# Substitutions in a nanobody designed against GrpE

The target was GrpE from Eubacteriales, possibly a single domain of it, and the binder was a 121-residue nanobody. All structures and binding outcomes here were computed, and none was measured.

Target sequence: MDIIGKWKVKQLNIPTLDGVIQCTPDNMPEGEIFEEFAPMANAIFEFTPEGSLDMLLSFSAEQLEDAAKHGERVRDGYFVAESKPWKEVDGKFYYLEDIEGEIMGGEIDPYFEIKVQPDGSLMYCMDMLLLERV

Starting design: QVQLVESGGGLVQAGGSLRLSCAASGRTSSIQLMGWFRQAPGKEREFVAVVYRMLNIKDYAHSVKGRFTISRDNAKNTVYLQMNSLKPEDTAVYYCAVVRNVGDGNEQTYWGQGTQVTVSS

Predicted structure:
């Protein structure tokens, strides 16, 4: 499996205290909490050969120019909202999540698995995002 | 399994403040969100606040917006509820809850034992 390239969100699995809500970028439920997921639902996630997993947001050319003037990262017509290390170990893929010093049940392993699905899609972000190739 | 230990409840005068804590232990690496519910005598348990662990996303019940703040200390696996401008109607047992990812988009919810908050007029 070659993970390199751009991936878009096909489906969101949003956990709640009353169960998981499954939705798509085009059919998000109404509510303030779901508005917080909208940027992520419309993002492009790129795995680079250099070992970064980049969250890319679509902005207008004017917005991108303004972002660049203020020292923000812009590339390939996208605003780079976030960049995380990724790696492959024994045929499995992982990303590094900095949870601001969280101690995970006494473990200090900040890597989370990216699960390749039978159809070639990816389950990302603790299974909250199902990704498909662009 | 996840074990939850709540603390910080007590008796306070109206207009006062309290800070609740909920420490998580056990299989905490797969926790996706942590939150608070409350239950007053004779009433159904109701949502108070939630914070997503991997994302800086928070949500509040309308009745507590602007007065309550949820936060977390990732180093201690602990979630906090800062309760300001307390009213008698905030009197309830407050329960901590966490949701853990158990694979393939499925989840499991764990509840604490509850801590009493009493607001006198």
């Amino acid at each position: 499996m070659d993970i390199i390239g751009k991936w878009k969100v096909k489906q969101l699995n949003i956990p709640t205290l009353d169960g998981v809500i499954q939705c798509t970028p085009d059919n998000m439920p109404e509510g303030e909490i779901f508005e917080e997921f909208a940027p992520m639902a419309n993002a492009i996630f790129e795995f680079t050969p250099e070992g970064s997993l980049d969250m890319l947001l679509s902005f207008s050319a004017e917005q991108l120019e303004d972002a660049a003037k203020h020292g923000e990262r812009v590339r390939d017509g996208y605003f780079v909202a976030e960049s995380k290390p990724w790696k492959e170990v024994d045929g499995k893929f992982y990303y590094l999540e900095d949870i601001e010093g969280e101690i995970m049940g006494g473990e200090i392993d900040p890597y989370f698995e990216i699960k390749v699905q039978p159809d070639g899609s990816l389950m990302y972000c603790m299974d909250m995002l199902l990704l498909e190739r662009v | 399994q996840v074990q939850l230990v709540e603390s910080g409840g007590g008796l306070v005068q109206a207009g006062g403040s309290l800070r609740l804590s909920c420490a998580a232990s056990g299989r905490t690496s797969s926790i996706q969100l942590m939150g608070w519910f409350r239950q007053a005598p004779g009433k159904e348990r109701e949502f108070v606040a939630v914070v997503y662990r991997m994302l800086n996303i928070k949500d509040y019940a309308h009745s507590v917006k602007g007065r309550f703040t949820i936060s977390r200390d990732n180093a201690k696996n602990t979630v906090y509820l800062q309760m300001n401008s307390l009213k008698p109607e905030d009197t309830a047992v407050y329960y901590c809850a966490v949701v853990r990812n158990v694979g393939d988009g499925n989840e499991q919810t764990y509840w604490g034992q509850g801590t009493q908050v009493t607001v006198s007029s």

Numbering runs sequentially along each chain, without an antibody numbering scheme.

In the starting model, CDR2 residues Y52, M54, L55 and I57 covered a largely nonpolar target surface including P15, I33, F37, M40 and M128. Binder L33, F37 and V99 gathered around target L17. CDR1 residue Q32 hydrogen-bonded to the backbone of target M126, while CDR3 reached target G19, V20 and D127.

Each step modified the best design so far, called the reference. All substitutions were in the binder.

## Step 1

M to I at position 54 and G to L at position 105 were predicted to improve binding over the starting design. In CDR2, I54 kept target E97, F112 and M126, trading Y95 for C125 and M128. A compact, branched side chain may suit this sulfur-rich patch. In CDR3, L105 packed against target N13, replacing the glycine's backbone hydrogen bond to D127. Either could explain the gain, and both entered the reference.

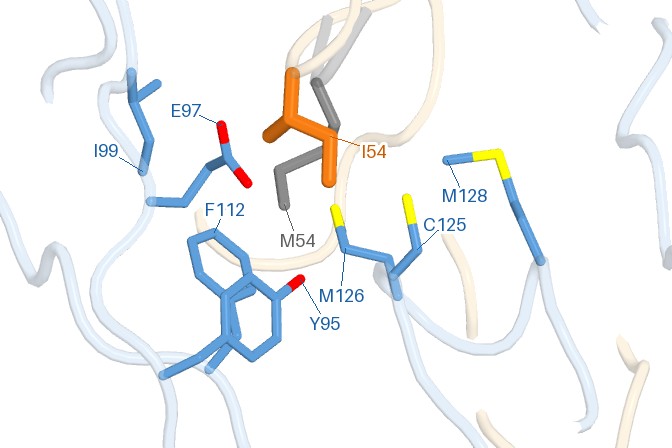
M to I at position 54 near target F112, C125, M126 and M128, with the old side chain gray, the new one orange and target residues blue. Each close-up shows one of several predicted models, with close polar atoms joined by dashes; a bond that most other predictions lack is treated as absent in the text.

## Step 2

From what the model said, G to S at position 26 with L to F at position 105 likely diminished binding. Position 26, in CDR1, made no lasting contact either way. F105 kept target N13 and added M123, but binder Y52 lost target M128, and I54 lost E97 and M126 while gaining M40. The larger ring may have unsettled CDR2 from a distance. The reference stayed.

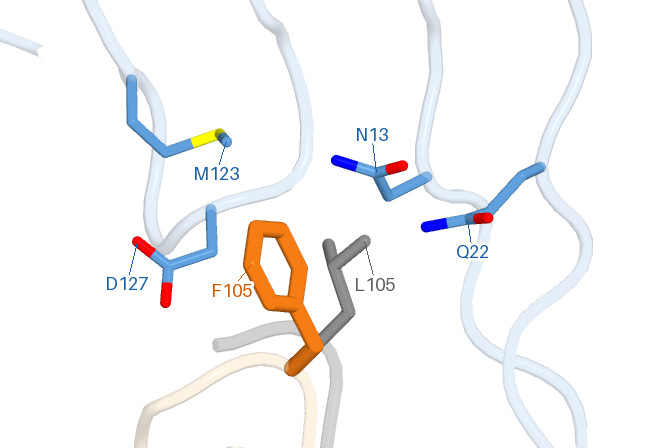
L to F at position 105, beside target N13, Q22 and M123.

## Step 3

For I to W at position 31, R to W at position 53 and N to L at position 101, the computed binding verdict was neutral. W31 only grazed target M126, as isoleucine had, and position 53 remained peripheral. L101 exchanged a hydrogen bond to target D127 for packing against P15, plausibly an even trade. None was carried forward.

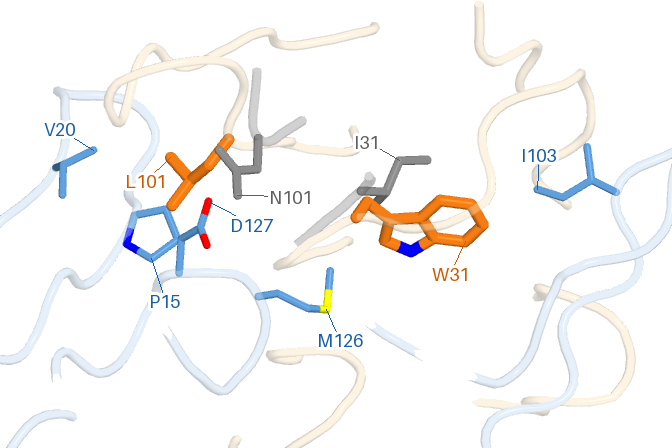
N to L at position 101 and I to W at position 31, with target P15, V20, M126 and D127.

## Step 4

Relative to the reference, S to D at position 29, Y to L at position 52 and D to N at position 59 reduced predicted binding. Y52 had hydrogen-bonded to the target P15 backbone and packed against P15, I33, F37 and M128. Leucine, shorter and lacking a hydroxyl, kept only F37. That loss probably outweighed removing binder D59's negative charge beside target E32. Position 29 remained marginal, and the reference stood.

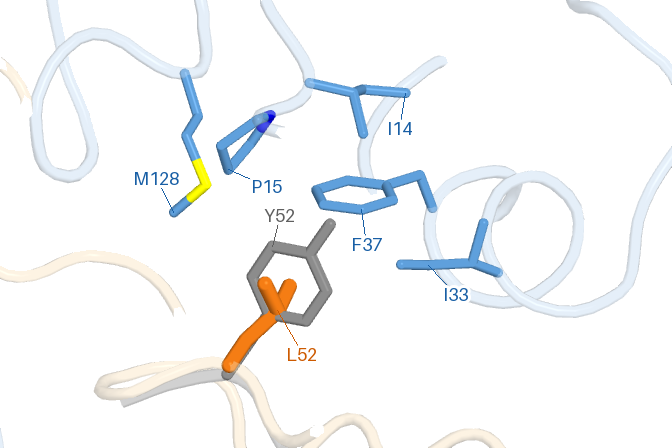
Y to L at position 52, among target P15, I33, F37 and M128.

## Step 5

The model suggested that S to V at position 30, G to H at position 103 and L to I at position 105 weakened binding. V30 gained packing against target I99, F112 and M126, but H103 only brushed the surface and I105 lost target N13. The binder shifted, and its Q32 lost both target P15 and the hydrogen bond to M126, perhaps costing more than the valine supplied. The variant was dropped.

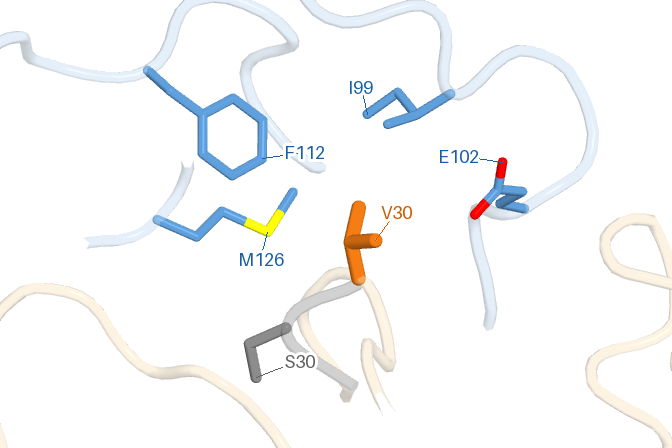
S to V at position 30 near target I99, F112 and M126, with the old binder overlaid on the new pose.

## Step 6

Looking at S to F at position 29, L to F at position 55 and T to F at position 109, the predicted verdict was unfavorable. F29 reached target F112, and F109 reached L17. F55 kept target M40 and gained target M55, but gave up the leucine's contacts with F37, C125 and M128. Binder Y52 and I54 also lost contacts, so the added rings may have disturbed CDR2's fit. The reference was retained.

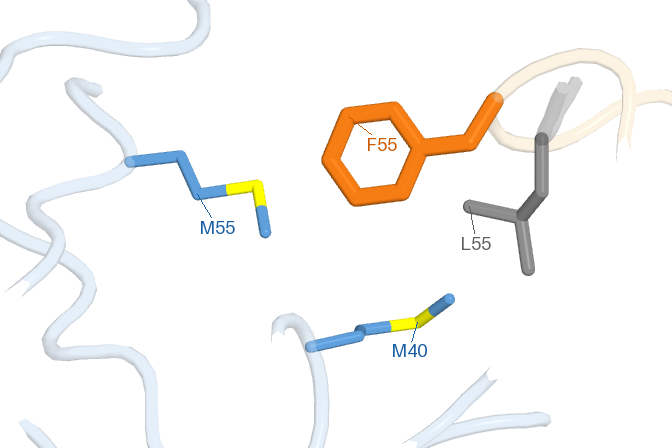
L to F at position 55 beside target M40 and M55, with the old binder overlaid on the new pose.

## Step 7

T to K at position 28 with V to T at position 99 sharply reduced predicted binding. The variant could not be placed reliably, leaving only the old contacts to interpret. T28 had made no consistent contact, whereas V99 had packed against target L17. Threonine has valine's shape but puts a hydroxyl at this nonpolar contact, a possible cause. Neither was kept.

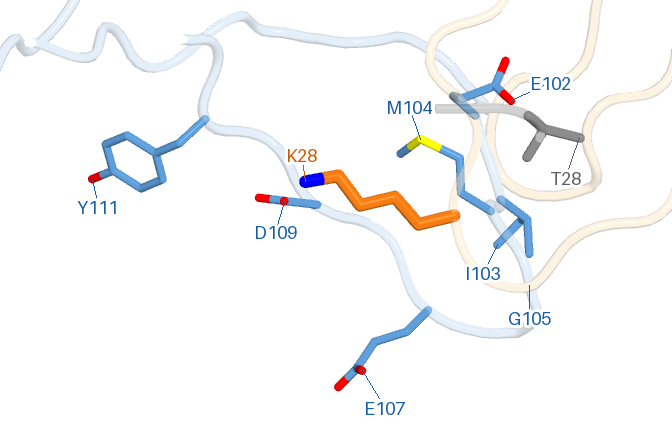
T to K at position 28 near target E102, M104 and E107, with the variant overlaid on the earlier pose.

## Step 8

According to the model, I to L at position 31, I to M at position 54 and I to K at position 57 greatly diminished binding. No dependable pose emerged. I31 had been marginal, and M54 restored a residue the starting design tolerated. Suspicion therefore fell on K57, which put a charge where isoleucine had packed against target I33, E36 and F37. The reference stayed.

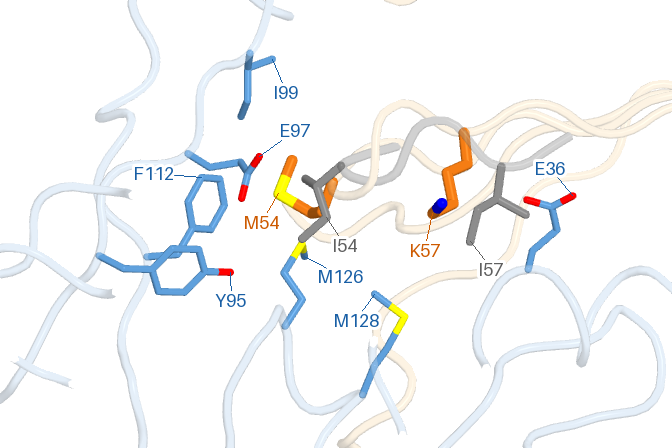
I to M at position 54 and I to K at position 57, with target E36, F112 and M126.

## Step 9

For R to Q at position 53, I to P at position 54 and I to Y at position 57, the computed verdict was strongly unfavorable. The binder's placement became uncertain. R53 had only skimmed the target, but both isoleucines had been well packed. Proline may have distorted CDR2, and tyrosine may have crowded the target helix around E36. All were discarded.

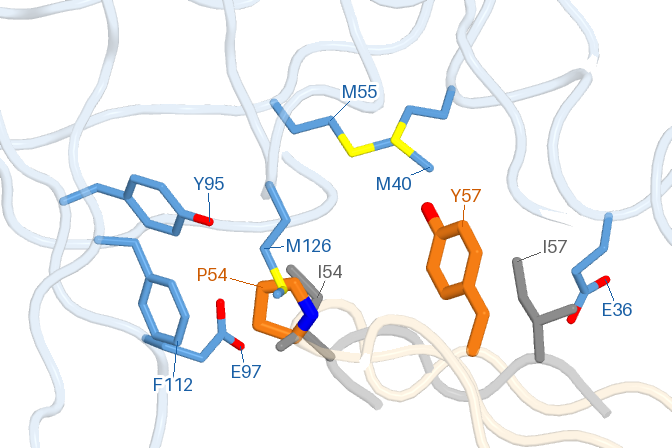
I to P at position 54 and I to Y at position 57, with target E36, M40, F112 and M126.

## Step 10

L to V at position 33, Y to I at position 52 and I to Q at position 57 left predicted binding far below the reference. There was no trustworthy pose. Binder L33 had touched target P15 and L17, while Y52 and I57 had shared target I33 and F37. Shorter or more polar replacements probably stripped much of this packing. The reference stood.

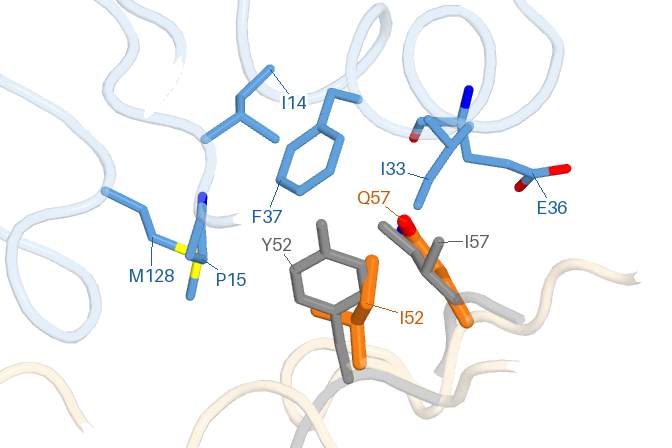
Y to I at position 52 and I to Q at position 57 near target P15, I33 and F37, with the variant overlaid on the earlier pose.

## Step 11

From the model, Y to L at position 52 with N to L at position 101 likely diminished binding. L52 again kept only target F37. L101 lay against target D127 without the asparagine's hydrogen bond, and binder V99 lost target L17. Since L101 had appeared in a neutral variant, losing the tyrosine was the likelier cause. Neither was adopted.

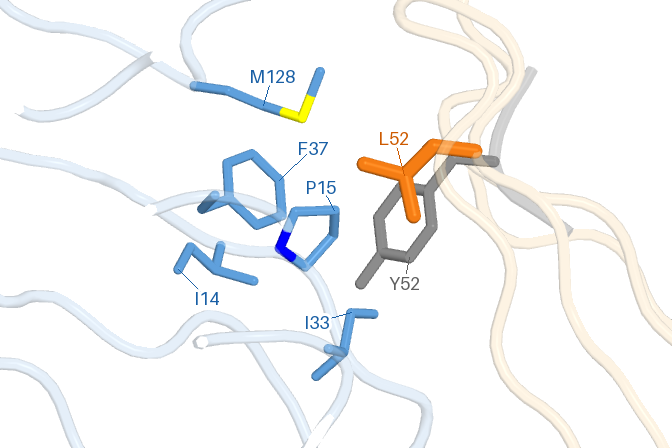
Y to L at position 52, with target I14, P15 and F37.

## Step 12

Looking at S to N at position 29, Y to K at position 52 and I to W at position 57, the predicted verdict was very unfavorable. The model found no convincing placement. S29 had contributed little contact, but lysine introduced a charge into Y52's nonpolar site, and tryptophan may have been too bulky against target I33 and F37. The reference was unchanged.

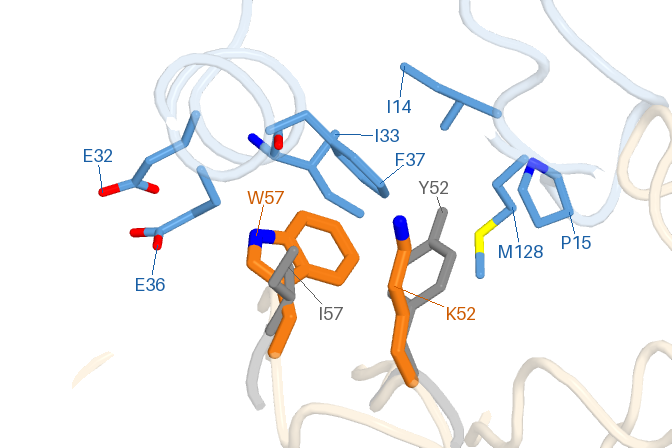
Y to K at position 52 and I to W at position 57 near target P15, I33 and F37, with the variant overlaid on the earlier pose.

## Step 13

G to P at position 26, S to L at position 29 and L to F at position 105 reduced predicted binding. Neither P26 nor L29 held onto the target, and F105 kept the leucine's contact with target N13. The pose moved, separating binder L33 from target P15 and Y52 from M128. This echoed step 2, but both steps also replaced G26, so the phenylalanine could not be singled out. The variant was set aside.

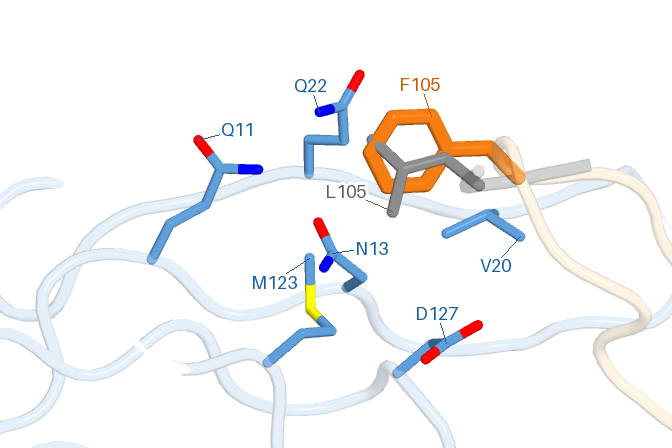
L to F at position 105, near target N13, Q22 and M123.

## Step 14

The model indicated that Y to D at position 52, D to T at position 104 and L to R at position 105 severely weakened binding. No pose was well supported. D104 had made no stable contact, and L105 had rested on target N13. The likeliest problem was a short, charged aspartate replacing the ring against target P15 and F37. The reference stayed.

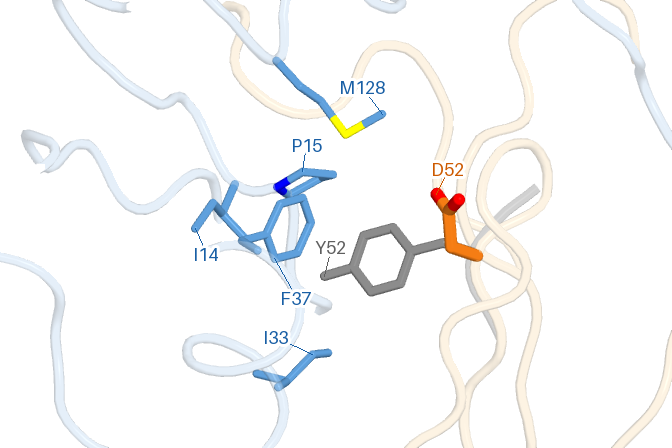
Y to D at position 52 among target P15, I33 and F37, with the variant overlaid on the earlier pose.

## Step 15

For Q to F at position 32, N to L at position 101 and L to T at position 105, the computed verdict was strongly unfavorable. The pose was unresolved. Q32 and N101 had hydrogen-bonded to the target M126 backbone and D127, respectively, and neither replacement side chain could do so. Losing both may have unanchored the loops, though T105 might also have contributed. None was kept.

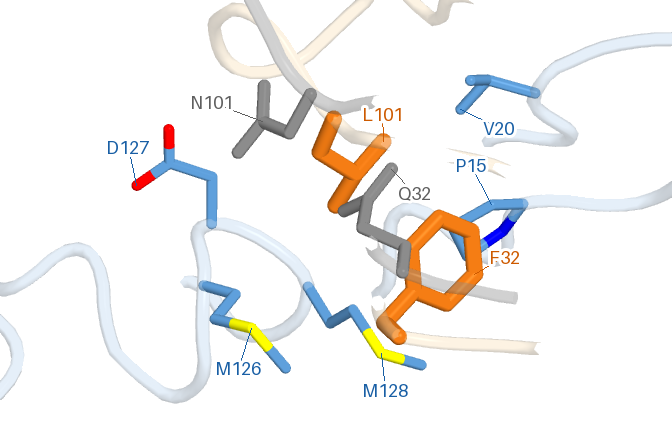
Q to F at position 32 and N to L at position 101, with target P15, M126 and D127.

## Step 16

L to E at position 33, L to W at position 55 and V to L at position 99 greatly reduced predicted binding. The binder could not be positioned with confidence. Glutamate brought a charge to the contact with target P15 and L17, while the larger residues may have crowded target M40 and L17, respectively. The reference stood.

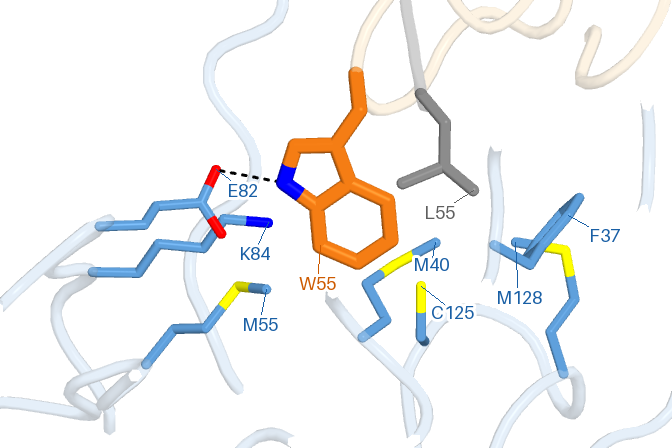
L to W at position 55, beside target F37, M40 and M128.

## Step 17

From what the model said, S to G at position 30, I to W at position 31 and L to M at position 55 likely enhanced binding. G30 remained marginal, but W31 packed against target E102 and hydrogen-bonded to it, which isoleucine's side chain cannot do. Binder M55 touched target M40 and M55, giving up F37, C125 and M128, and binder R53 formed a salt bridge with target E97.

W31 had missed E102 in step 3, so its new neighbors may have helped position it. Some CDR2 contact losses matched those in step 6, so those losses alone did not explain either outcome. All three substitutions entered the reference.

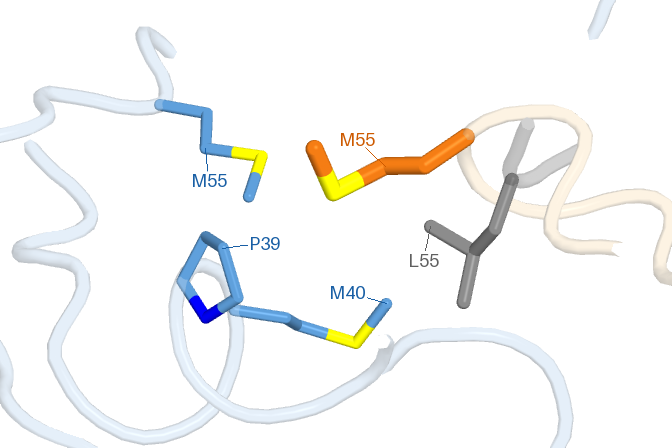
L to M at position 55 near target P39, M40 and M55, with the old binder overlaid on the new pose.

## Step 18

Looking at Q to N at position 32, N to L at position 101 and L to S at position 105, the predicted verdict was favorable. N32 preserved the hydrogen bond to the target M126 backbone and packed against P15 and M128. L101 gave up hydrogen bonds to target M126 and D127 but nestled among N13, P15, V20, D127 and M128. S105 lost the leucine's contacts with target N13 and D127, while the backbones of binder G103 and D104 bonded to target D127 and Q22, respectively.

Smaller residues at 32 and 105 may have made room for L101, which had packed less extensively in steps 3 and 11. All three were kept.

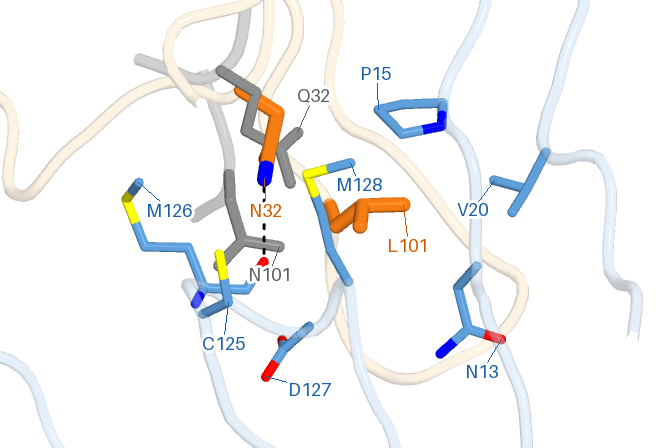
N to L at position 101 and Q to N at position 32, with target P15, V20, M126 and M128.

## The final design and what the target wants

The best design combined steps 1, 17 and 18, carrying G30, W31, N32, I54, M55, L101 and S105. Its predicted binding was far better than the starting design's, with moderate confidence in the modelled interface.

Final design: QVQLVESGGGLVQAGGSLRLSCAASGRTSGWNLMGWFRQAPGKEREFVAVVYRIMNIKDYAHSVKGRFTISRDNAKNTVYLQMNSLKPEDTAVYYCAVVRLVGDSNEQTYWGQGTQVTVSS

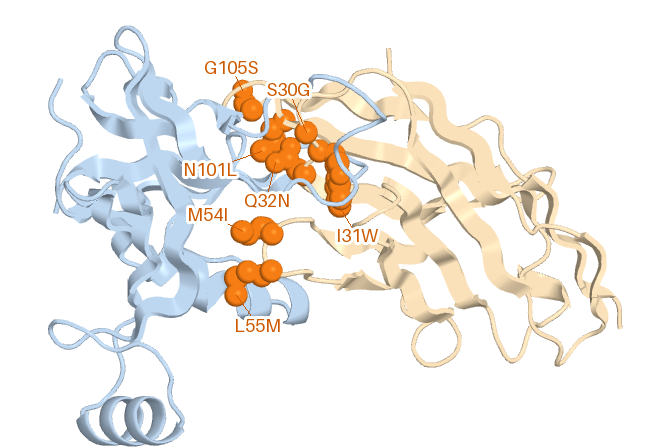
The final complex, with the target pale blue, the binder pale orange and side chains changed from the start as orange spheres.

Substitutions always came in groups, so preferences at single positions remain inferences. The predictions favored a nonpolar center: binder Y52 against target P15 and F37, with its hydrogen bond to the backbone; I57 against the target helix at I33 and F37; and I54 near target C125 and M128. They also favored nonpolar residues at binder 33 and 99, near target L17, and leucine or methionine at 55.

Around that center, the predictions favored a small amide at binder 32 bonding to the target M126 backbone, with W31 and R53 meeting the acidic E102 and E97 region. Leucine at 101 fared best alongside N32 and S105.

The predictions argued against replacing Y52 or I57, placing charges on the nonpolar surface, or introducing large rings at binder 32, 55 or 105.